The target was a cytoplasmic protein, or possibly one domain of it, from a Syntrophaceae bacterium. Its site was a largely helical surface of hydrophobic side chains mixed with charged ones, and the starting binder was a 68-residue minibinder with two helices.

Target sequence: MSQDIDKAIELIKRFSILNNEYNELGERFQQIKERLTEIEFELSEIRNYLYRDRSKEFILDVSAIVNKTIEEDETGEYRKTLHELKEIIDLWLRDYYHYIRYGTNNLSPLKKRS

Starting binder: DEEDEEDEEEEEKFFITFMFRELMEFLIKAAEKLKAKGDSDANIKAIKSIIKLMDRLTNLFESHIAQF

This is the structural model for those sequences.
Amino acid sequence: MSQDIDKAIELIKRFSILNNEYNELGERFQQIKERLTEIEFELSEIRNYLYRDRSKEFILDVSAIVNKTIEEDETGEYRKTLHELKEIIDLWLRDYYHYIRYGTNNLSPLKKRS
Amino acid sequence: DEEDEEDEEEEEKFFITFMFRELMEFLIKAAEKLKAKGDSDANIKAIKSIIKLMDRLTNLFESHIAQF
Repeated sequence: MSQDIDKAIELIKRFSILNNEYNELGERFQQIKERLTEIEFELSEIRNYLYRDRSKEFILDVSAIVNKTIEEDETGEYRKTLHELKEIIDLWLRDYYHYIRYGTNNLSPLKKRS
Repeated sequence: DEEDEEDEEEEEKFFITFMFRELMEFLIKAAEKLKAKGDSDANIKAIKSIIKLMDRLTNLFESHIAQF
């Protein structure tokens, strides 16, 4: 029991290290993003980033892990947590598939919006 | 052209990182709620499961980021 708590602390510590690296990259990206903030609304193409193969592959890989975990281990609060997480992932995937489906049948959306 | 590819890679990196951060914050909050409820065997088991999932997602994230 105490060894399990020690492992949990170690994983949280490891996550802290990665979160620090994420924060450093995020600060650089935030500066760029702030300069592009006024363009962000013109680029109401959050769906465009979902077209990119690498972002799509990440979401799909996350979905596969979560779905497999749900099949392997369904207990009370953890099961509830997994399904809430799956809802988030499914929304991200739906936005992605929605753009693919309507983007091929819907043309110049940028011209129509401006 | 190379400048455009670097901007696209940074945007993909940012979105993957944003999604990873959202996943981690969700799971951390879920674990914190369970820890606040006390150290029952069920809560400890659920926390261990959440941490295991976080480790798997972290490895996945590192794998995707390494491709950039």

All structures and effects described here came from computation, with none measured by experiment. Each design mutated the parent, meaning the best binder up to that point.

## Design 1: position 15

With p.Phe15Arg, predicted affinity was higher. Phe15, in the binder's first helix, had rested against target Tyr49, whereas the arginine only grazed target Ser55. The binder repositioned, and its Arg56 lost a hydrogen bond to target Thr69. These contacts did not explain the gain, but Arg15 was carried forward.

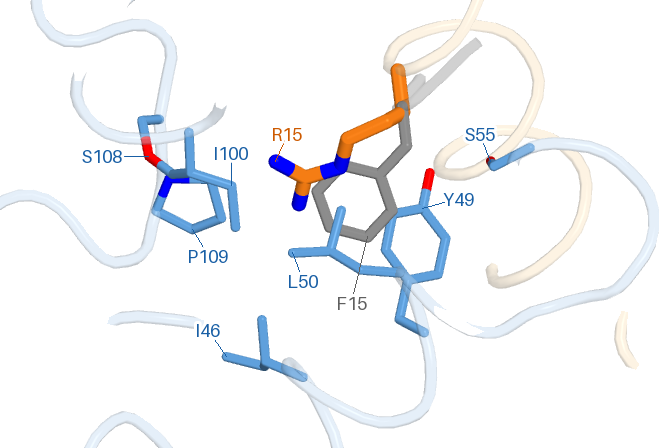
The p.Phe15Arg site with target residues including Tyr49 and Ser55, showing the old side chain in gray, the new one in orange and the target's residues in blue. The close-ups each come from a single predicted structure, whose polar contacts are dashed; the description keeps to bonds found in a majority of the models.

## Design 2: position 9

The p.Glu9Val mutation gave a poorer predicted binder. Glu9 had formed a salt bridge with target Arg54, which uncharged valine could not replace, and binder Ile16 also lost touch with that arginine. Both losses probably mattered in this arrangement, and the parent stayed.

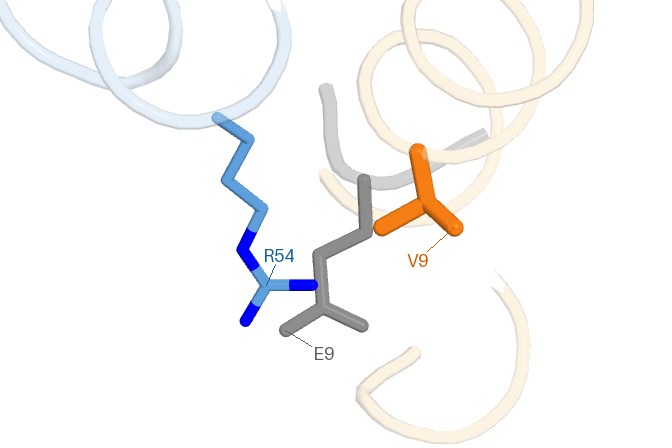
The p.Glu9Val mutation shown with target Arg54.

## Design 3: position 50

The model made p.Ile50Tyr far less likely to bind. Ile50, in the binder's second helix, had lain against target Tyr78. Tyrosine kept that contact and added a hydrogen bond to target Thr81, but a polar ring may have fitted the space less well than a branched aliphatic chain. Isoleucine was retained.

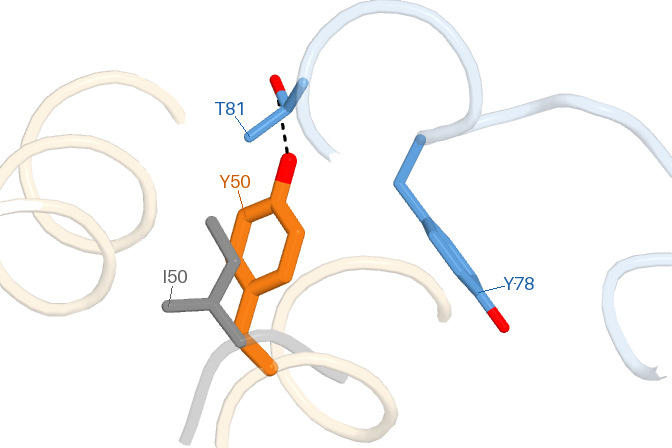
The p.Ile50Tyr mutation beside target Tyr78 and Thr81.

## Design 4: positions 12, 21 and 26

Together, p.Glu12Trp + p.Arg21Ser + p.Phe26Asn were predicted to destabilize the complex greatly. Binder position 12 exchanged target Arg52 for Tyr51 and Arg54, while position 21 lost its hydrogen bond to target Asn19 and its contact with Tyr22. Binder Phe26 had covered target Thr81, Glu84, Leu85 and Ile88, but the smaller, polar asparagine reached only Leu85.

Losing that coverage was a plausible cost, although the binder also moved and no mutation was tested alone. All three were dropped.

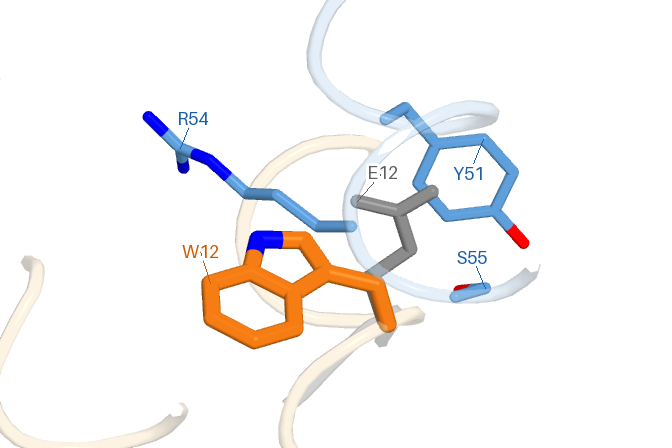
The p.Glu12Trp mutation with target Tyr51, Arg54 and Ser55, the old binder overlaid on the new pose.

## Design 5: position 46

Predicted affinity was lower with p.Ala46Ser. The alanine, in the binder's second helix, had touched target Tyr78, while serine hydrogen-bonded to target Thr75 instead. Binder Leu23 also parted from target Phe58. The new bond apparently did not repay the lost packing, so the parent stood.

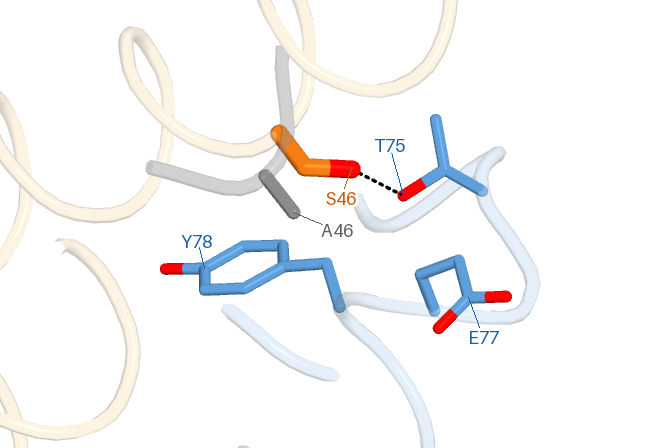
The p.Ala46Ser mutation near target Thr75, Glu77 and Tyr78.

## Design 6: position 27

The p.Leu27Val design was a much poorer predicted binder and was set aside. Leucine had only brushed target Thr81 and Leu85, and valine similarly brushed Tyr78 and Leu85. Despite new contacts elsewhere, binder Leu34 and Lys37 lost target Glu77, and binder Ala46 lost target Tyr78. Leu27 may have supported its neighbors, a job less suited to a shorter residue with lower helix propensity.

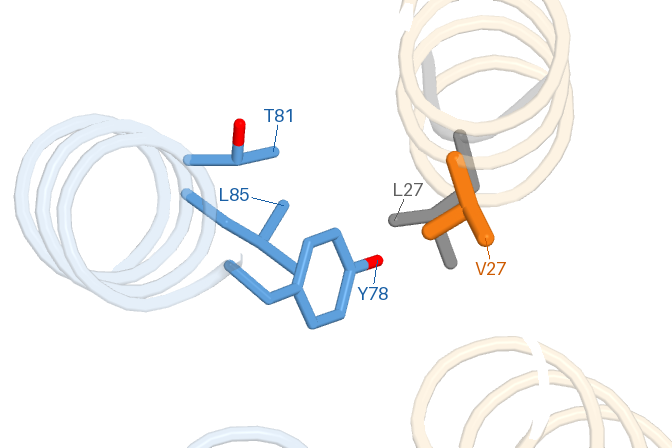
The p.Leu27Val mutation with target Tyr78, Thr81 and Leu85.

## Design 7: positions 34, 45 and 46

The combination p.Leu34Ile + p.Lys45Ala + p.Ala46Ser was predicted to stabilize the complex. Binder positions 34 and 46 still met target Glu77 and Tyr78, respectively, while position 45 gave up a marginal contact with target Glu74. The binder settled differently, bringing its Phe20 against target Phe58 and its Ile50 against target Thr81, though Leu23 left target Leu85 and Ser49 lost a backbone hydrogen bond to target Tyr78.

Ser46 alone had been unfavorable, suggesting that its companions or the new seating made the difference. All three entered the parent.

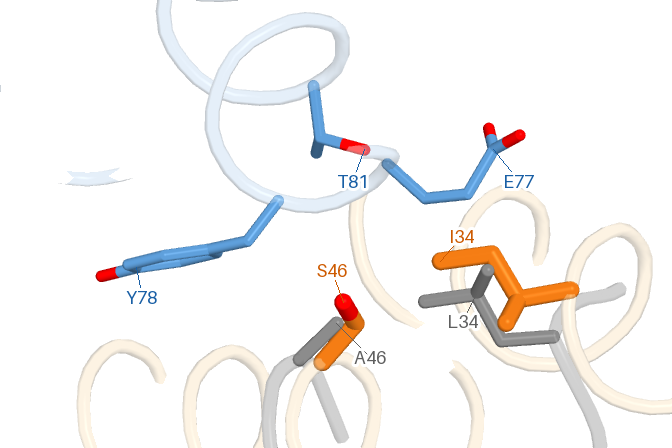
The p.Leu34Ile and p.Ala46Ser mutations with target Glu77, Tyr78 and Thr81.

## Design 8: position 64

Predicted affinity was essentially unchanged by p.His64Lys. Histidine, late in the binder's second helix, had touched target Glu57 and Phe58 and hydrogen-bonded to Asp61. Lysine kept Phe58 and formed a salt bridge with Asp61, so either residue seemed able to partner that acid. His64 remained.

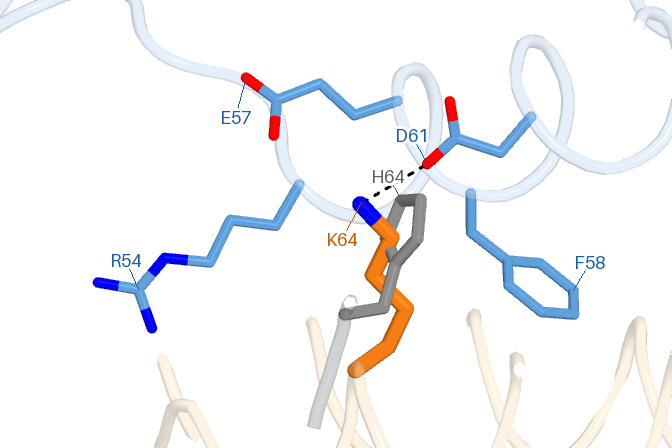
The p.His64Lys mutation among target Arg54, Glu57, Phe58 and Asp61.

## Design 9: position 34

The reversion p.Ile34Leu was much less likely to bind, by the model. Unlike isoleucine, leucine made no lasting contact with target Glu77. The binder moved, undoing the contacts of its Phe20 with target Phe58 and its Ile50 with target Thr81. This isolated Ile34 as important in this parent, perhaps because its branching helped seat the helix, and it was kept.

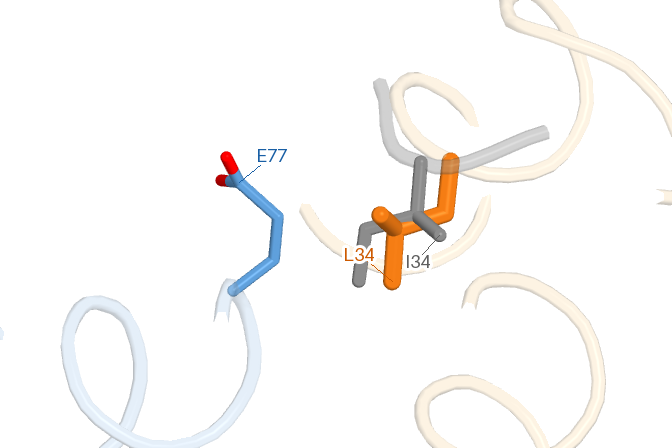
The p.Ile34Leu mutation beside target Glu77, the old binder overlaid on the new pose.

## Design 10: positions 12, 22 and 56

With p.Glu12Arg + p.Glu22Arg + p.Arg56Gln, predicted affinity was far lower. Binder positions 12 and 22 still touched target Arg54 and Trp92, respectively, but position 56 traded its hydrogen bond to target Thr69 for a glancing contact with Ile65. Binder Phe20 left target Phe58 as the binder moved. Repulsion between the new Arg12 and target Arg54 may have contributed, but the effects could not be separated. None was kept.

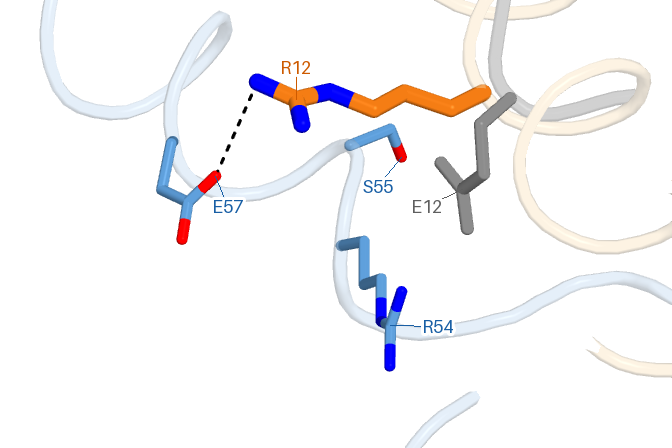
The p.Glu12Arg mutation with target Arg54, Ser55 and Glu57, the old binder overlaid on the new pose.

## Design 11: position 9

The p.Glu9Asp design was about as likely to bind as the parent, by the model. In this parent, Glu9 no longer held target Arg54, and aspartate found no stable partner either. The binder's placement changed, but shortening an unengaged acid apparently cost little. Glu9 stayed.

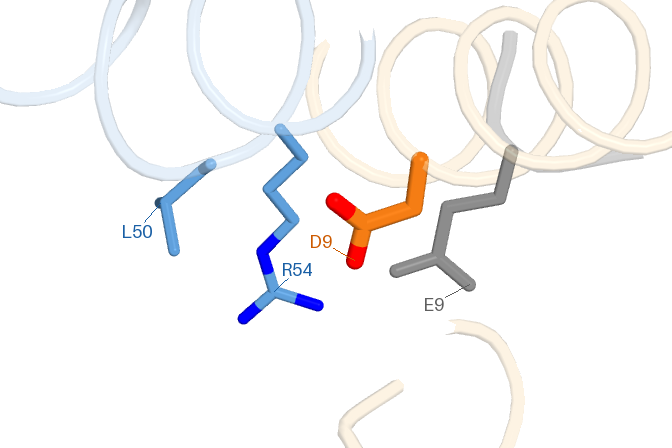
The p.Glu9Asp mutation shown with target Leu50 and Arg54.

## Design 12: position 46

Introducing p.Ser46Arg was predicted to destabilize the complex strongly. Serine had sat against target Tyr78, whereas arginine reached to target Glu77 and hydrogen-bonded to its backbone. Binder Arg56 gained a salt bridge with target Glu72, but binder Glu12, Phe20 and Ile34 lost target Arg54, Phe58 and Glu77, respectively. The long side chain probably forced the binder out of place, and Ser46 was retained.

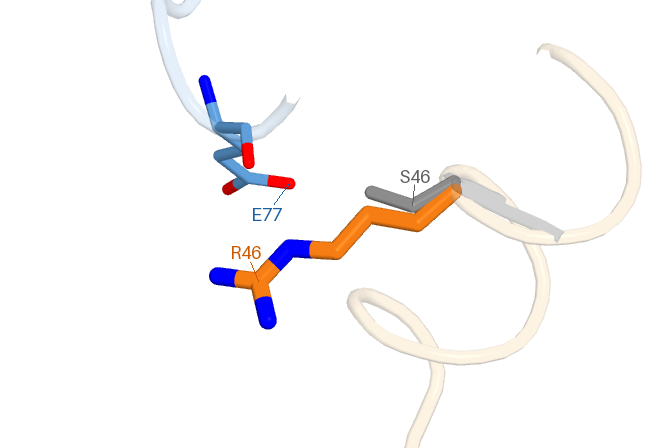
The p.Ser46Arg mutation beside target Glu77, the old binder overlaid on the new pose.

## Design 13: position 68

The p.Phe68Arg mutation lowered predicted affinity. The binder's last residue, in a loop, had lain against target Arg54, where an aromatic ring can complement a positive group. Arginine put two positive charges close together, and the binder moved. Repulsion was the likely cost, and Phe68 stayed.

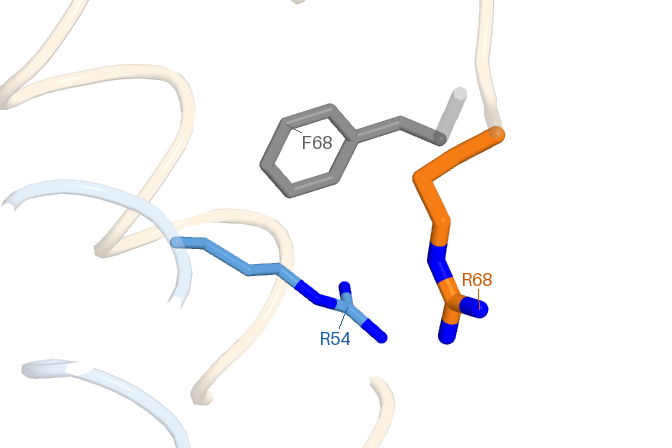
The p.Phe68Arg mutation beside target Arg54, the old binder overlaid on the new pose.

## Design 14: position 50

A far poorer predicted binder resulted from p.Ile50His. Histidine kept isoleucine's contacts with target Tyr78 and Thr81 and hydrogen-bonded to the latter. However, the binder moved, its Phe20 leaving target Phe58 and its Ser46 leaving target Tyr78. As with tyrosine, a polar ring seemed a poor substitute despite the extra bond, so Ile50 remained.

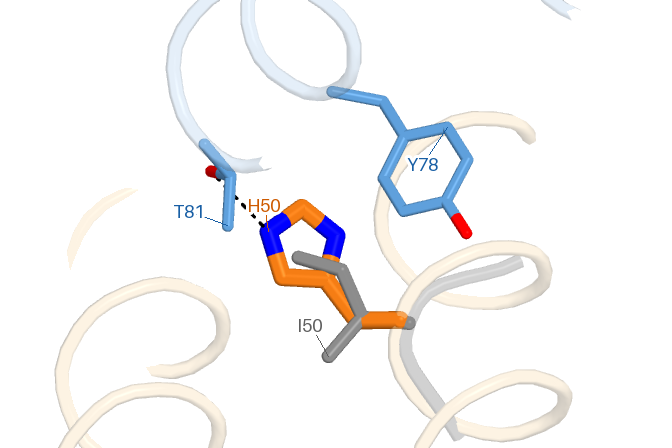
The p.Ile50His mutation with target Tyr78 and Thr81, the old binder overlaid on the new pose.

## Design 15: position 34

Predicted affinity fell sharply with p.Ile34Lys. Although opposite in charge to target Glu77, lysine only skimmed it and Thr81. The binder moved, breaking its Lys37 salt bridge to Glu77 and the same Phe20 and Ile50 contacts lost with leucine. Shape appeared to matter more than charge here, and Ile34 was kept.

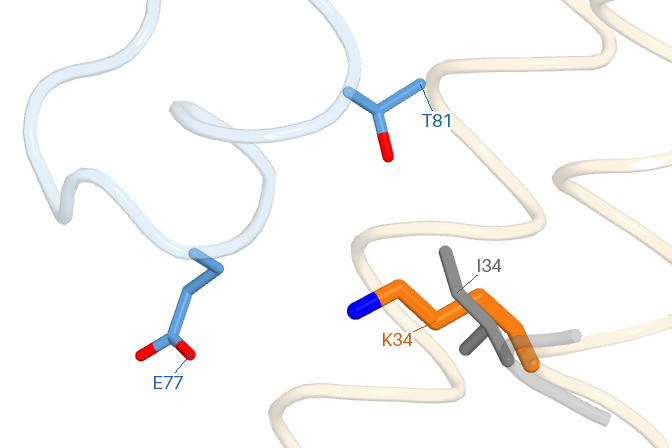
The p.Ile34Lys mutation with target Glu77 and Thr81, the old binder overlaid on the new pose.

## Design 16: position 12

The p.Glu12Gln design was a better predicted binder. Glutamate had simply rested against target Arg54. Glutamine kept that contact and hydrogen-bonded to the backbone of Arg54 and Ser55, as well as to the Ser55 side chain, plausibly because its amide can donate hydrogen bonds as well as accept them. Nearby, binder Glu10, Glu11 and Phe14 engaged target Leu110, Ser108 and Leu107, respectively, although binder Leu23 lost target Phe58. Gln12 was adopted.

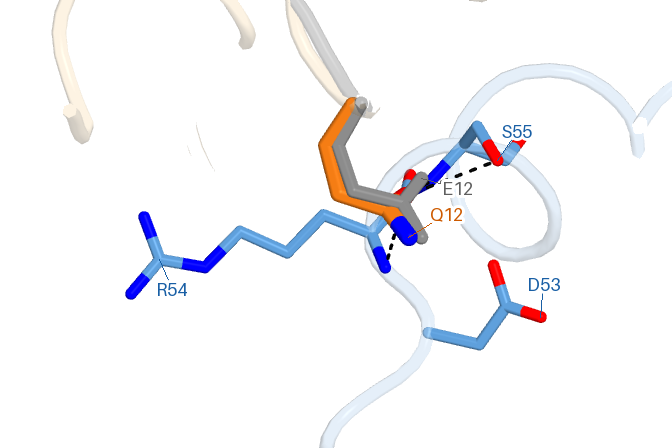
The p.Glu12Gln mutation with target Asp53, Arg54 and Ser55.

## What the predictions favored

Design 16 was the best overall, combining p.Glu12Gln + p.Phe15Arg + p.Leu34Ile + p.Lys45Ala + p.Ala46Ser. It was a far better predicted binder than the start, with a confidently modelled interface.

Final binder: DEEDEEDEEEEQKFRITFMFRELMEFLIKAAEKIKAKGDSDANIASIKSIIKLMDRLTNLFESHIAQF

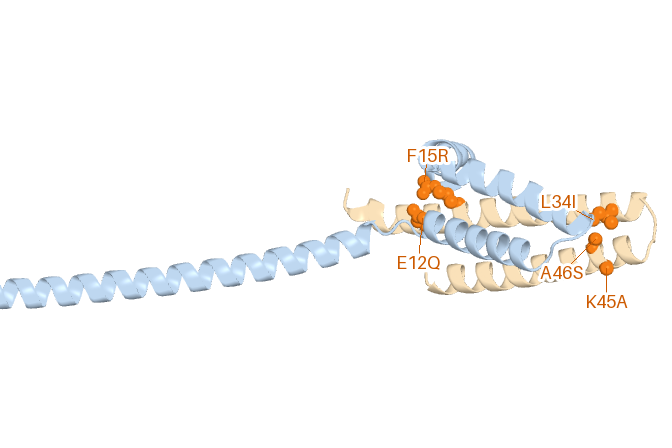
The final complex, with the target in pale blue, the binder in pale orange and side chains that differ from the start as orange spheres.

In the final model, binder Ile16, Met19, Phe20, Leu23, Leu57, Leu60 and Phe61 covered the hydrophobic patch around target Phe58, Val62 and Trp92, though none was mutated. Binder Phe26 covered target Leu85 and Ile88.

Toward one end, the predictions favored an amide at binder position 12 for target Arg54 and Ser55, and an aromatic ring at 68 against Arg54. They also favored arginine at 15, which ultimately hydrogen-bonded to target Thr104 and Asn105 despite lying near Arg101. Position 64 accepted histidine or lysine opposite target Asp61.

Around target Glu77, Tyr78 and Thr81, they favored isoleucine at binder positions 34 and 50, a small residue at 46 and leucine at 27. They disfavored polar rings at 50, leucine or lysine in place of Ile34, and arginine at 46 or 68. An added hydrogen bond or salt bridge generally did not raise predicted affinity when the surrounding packing was lost.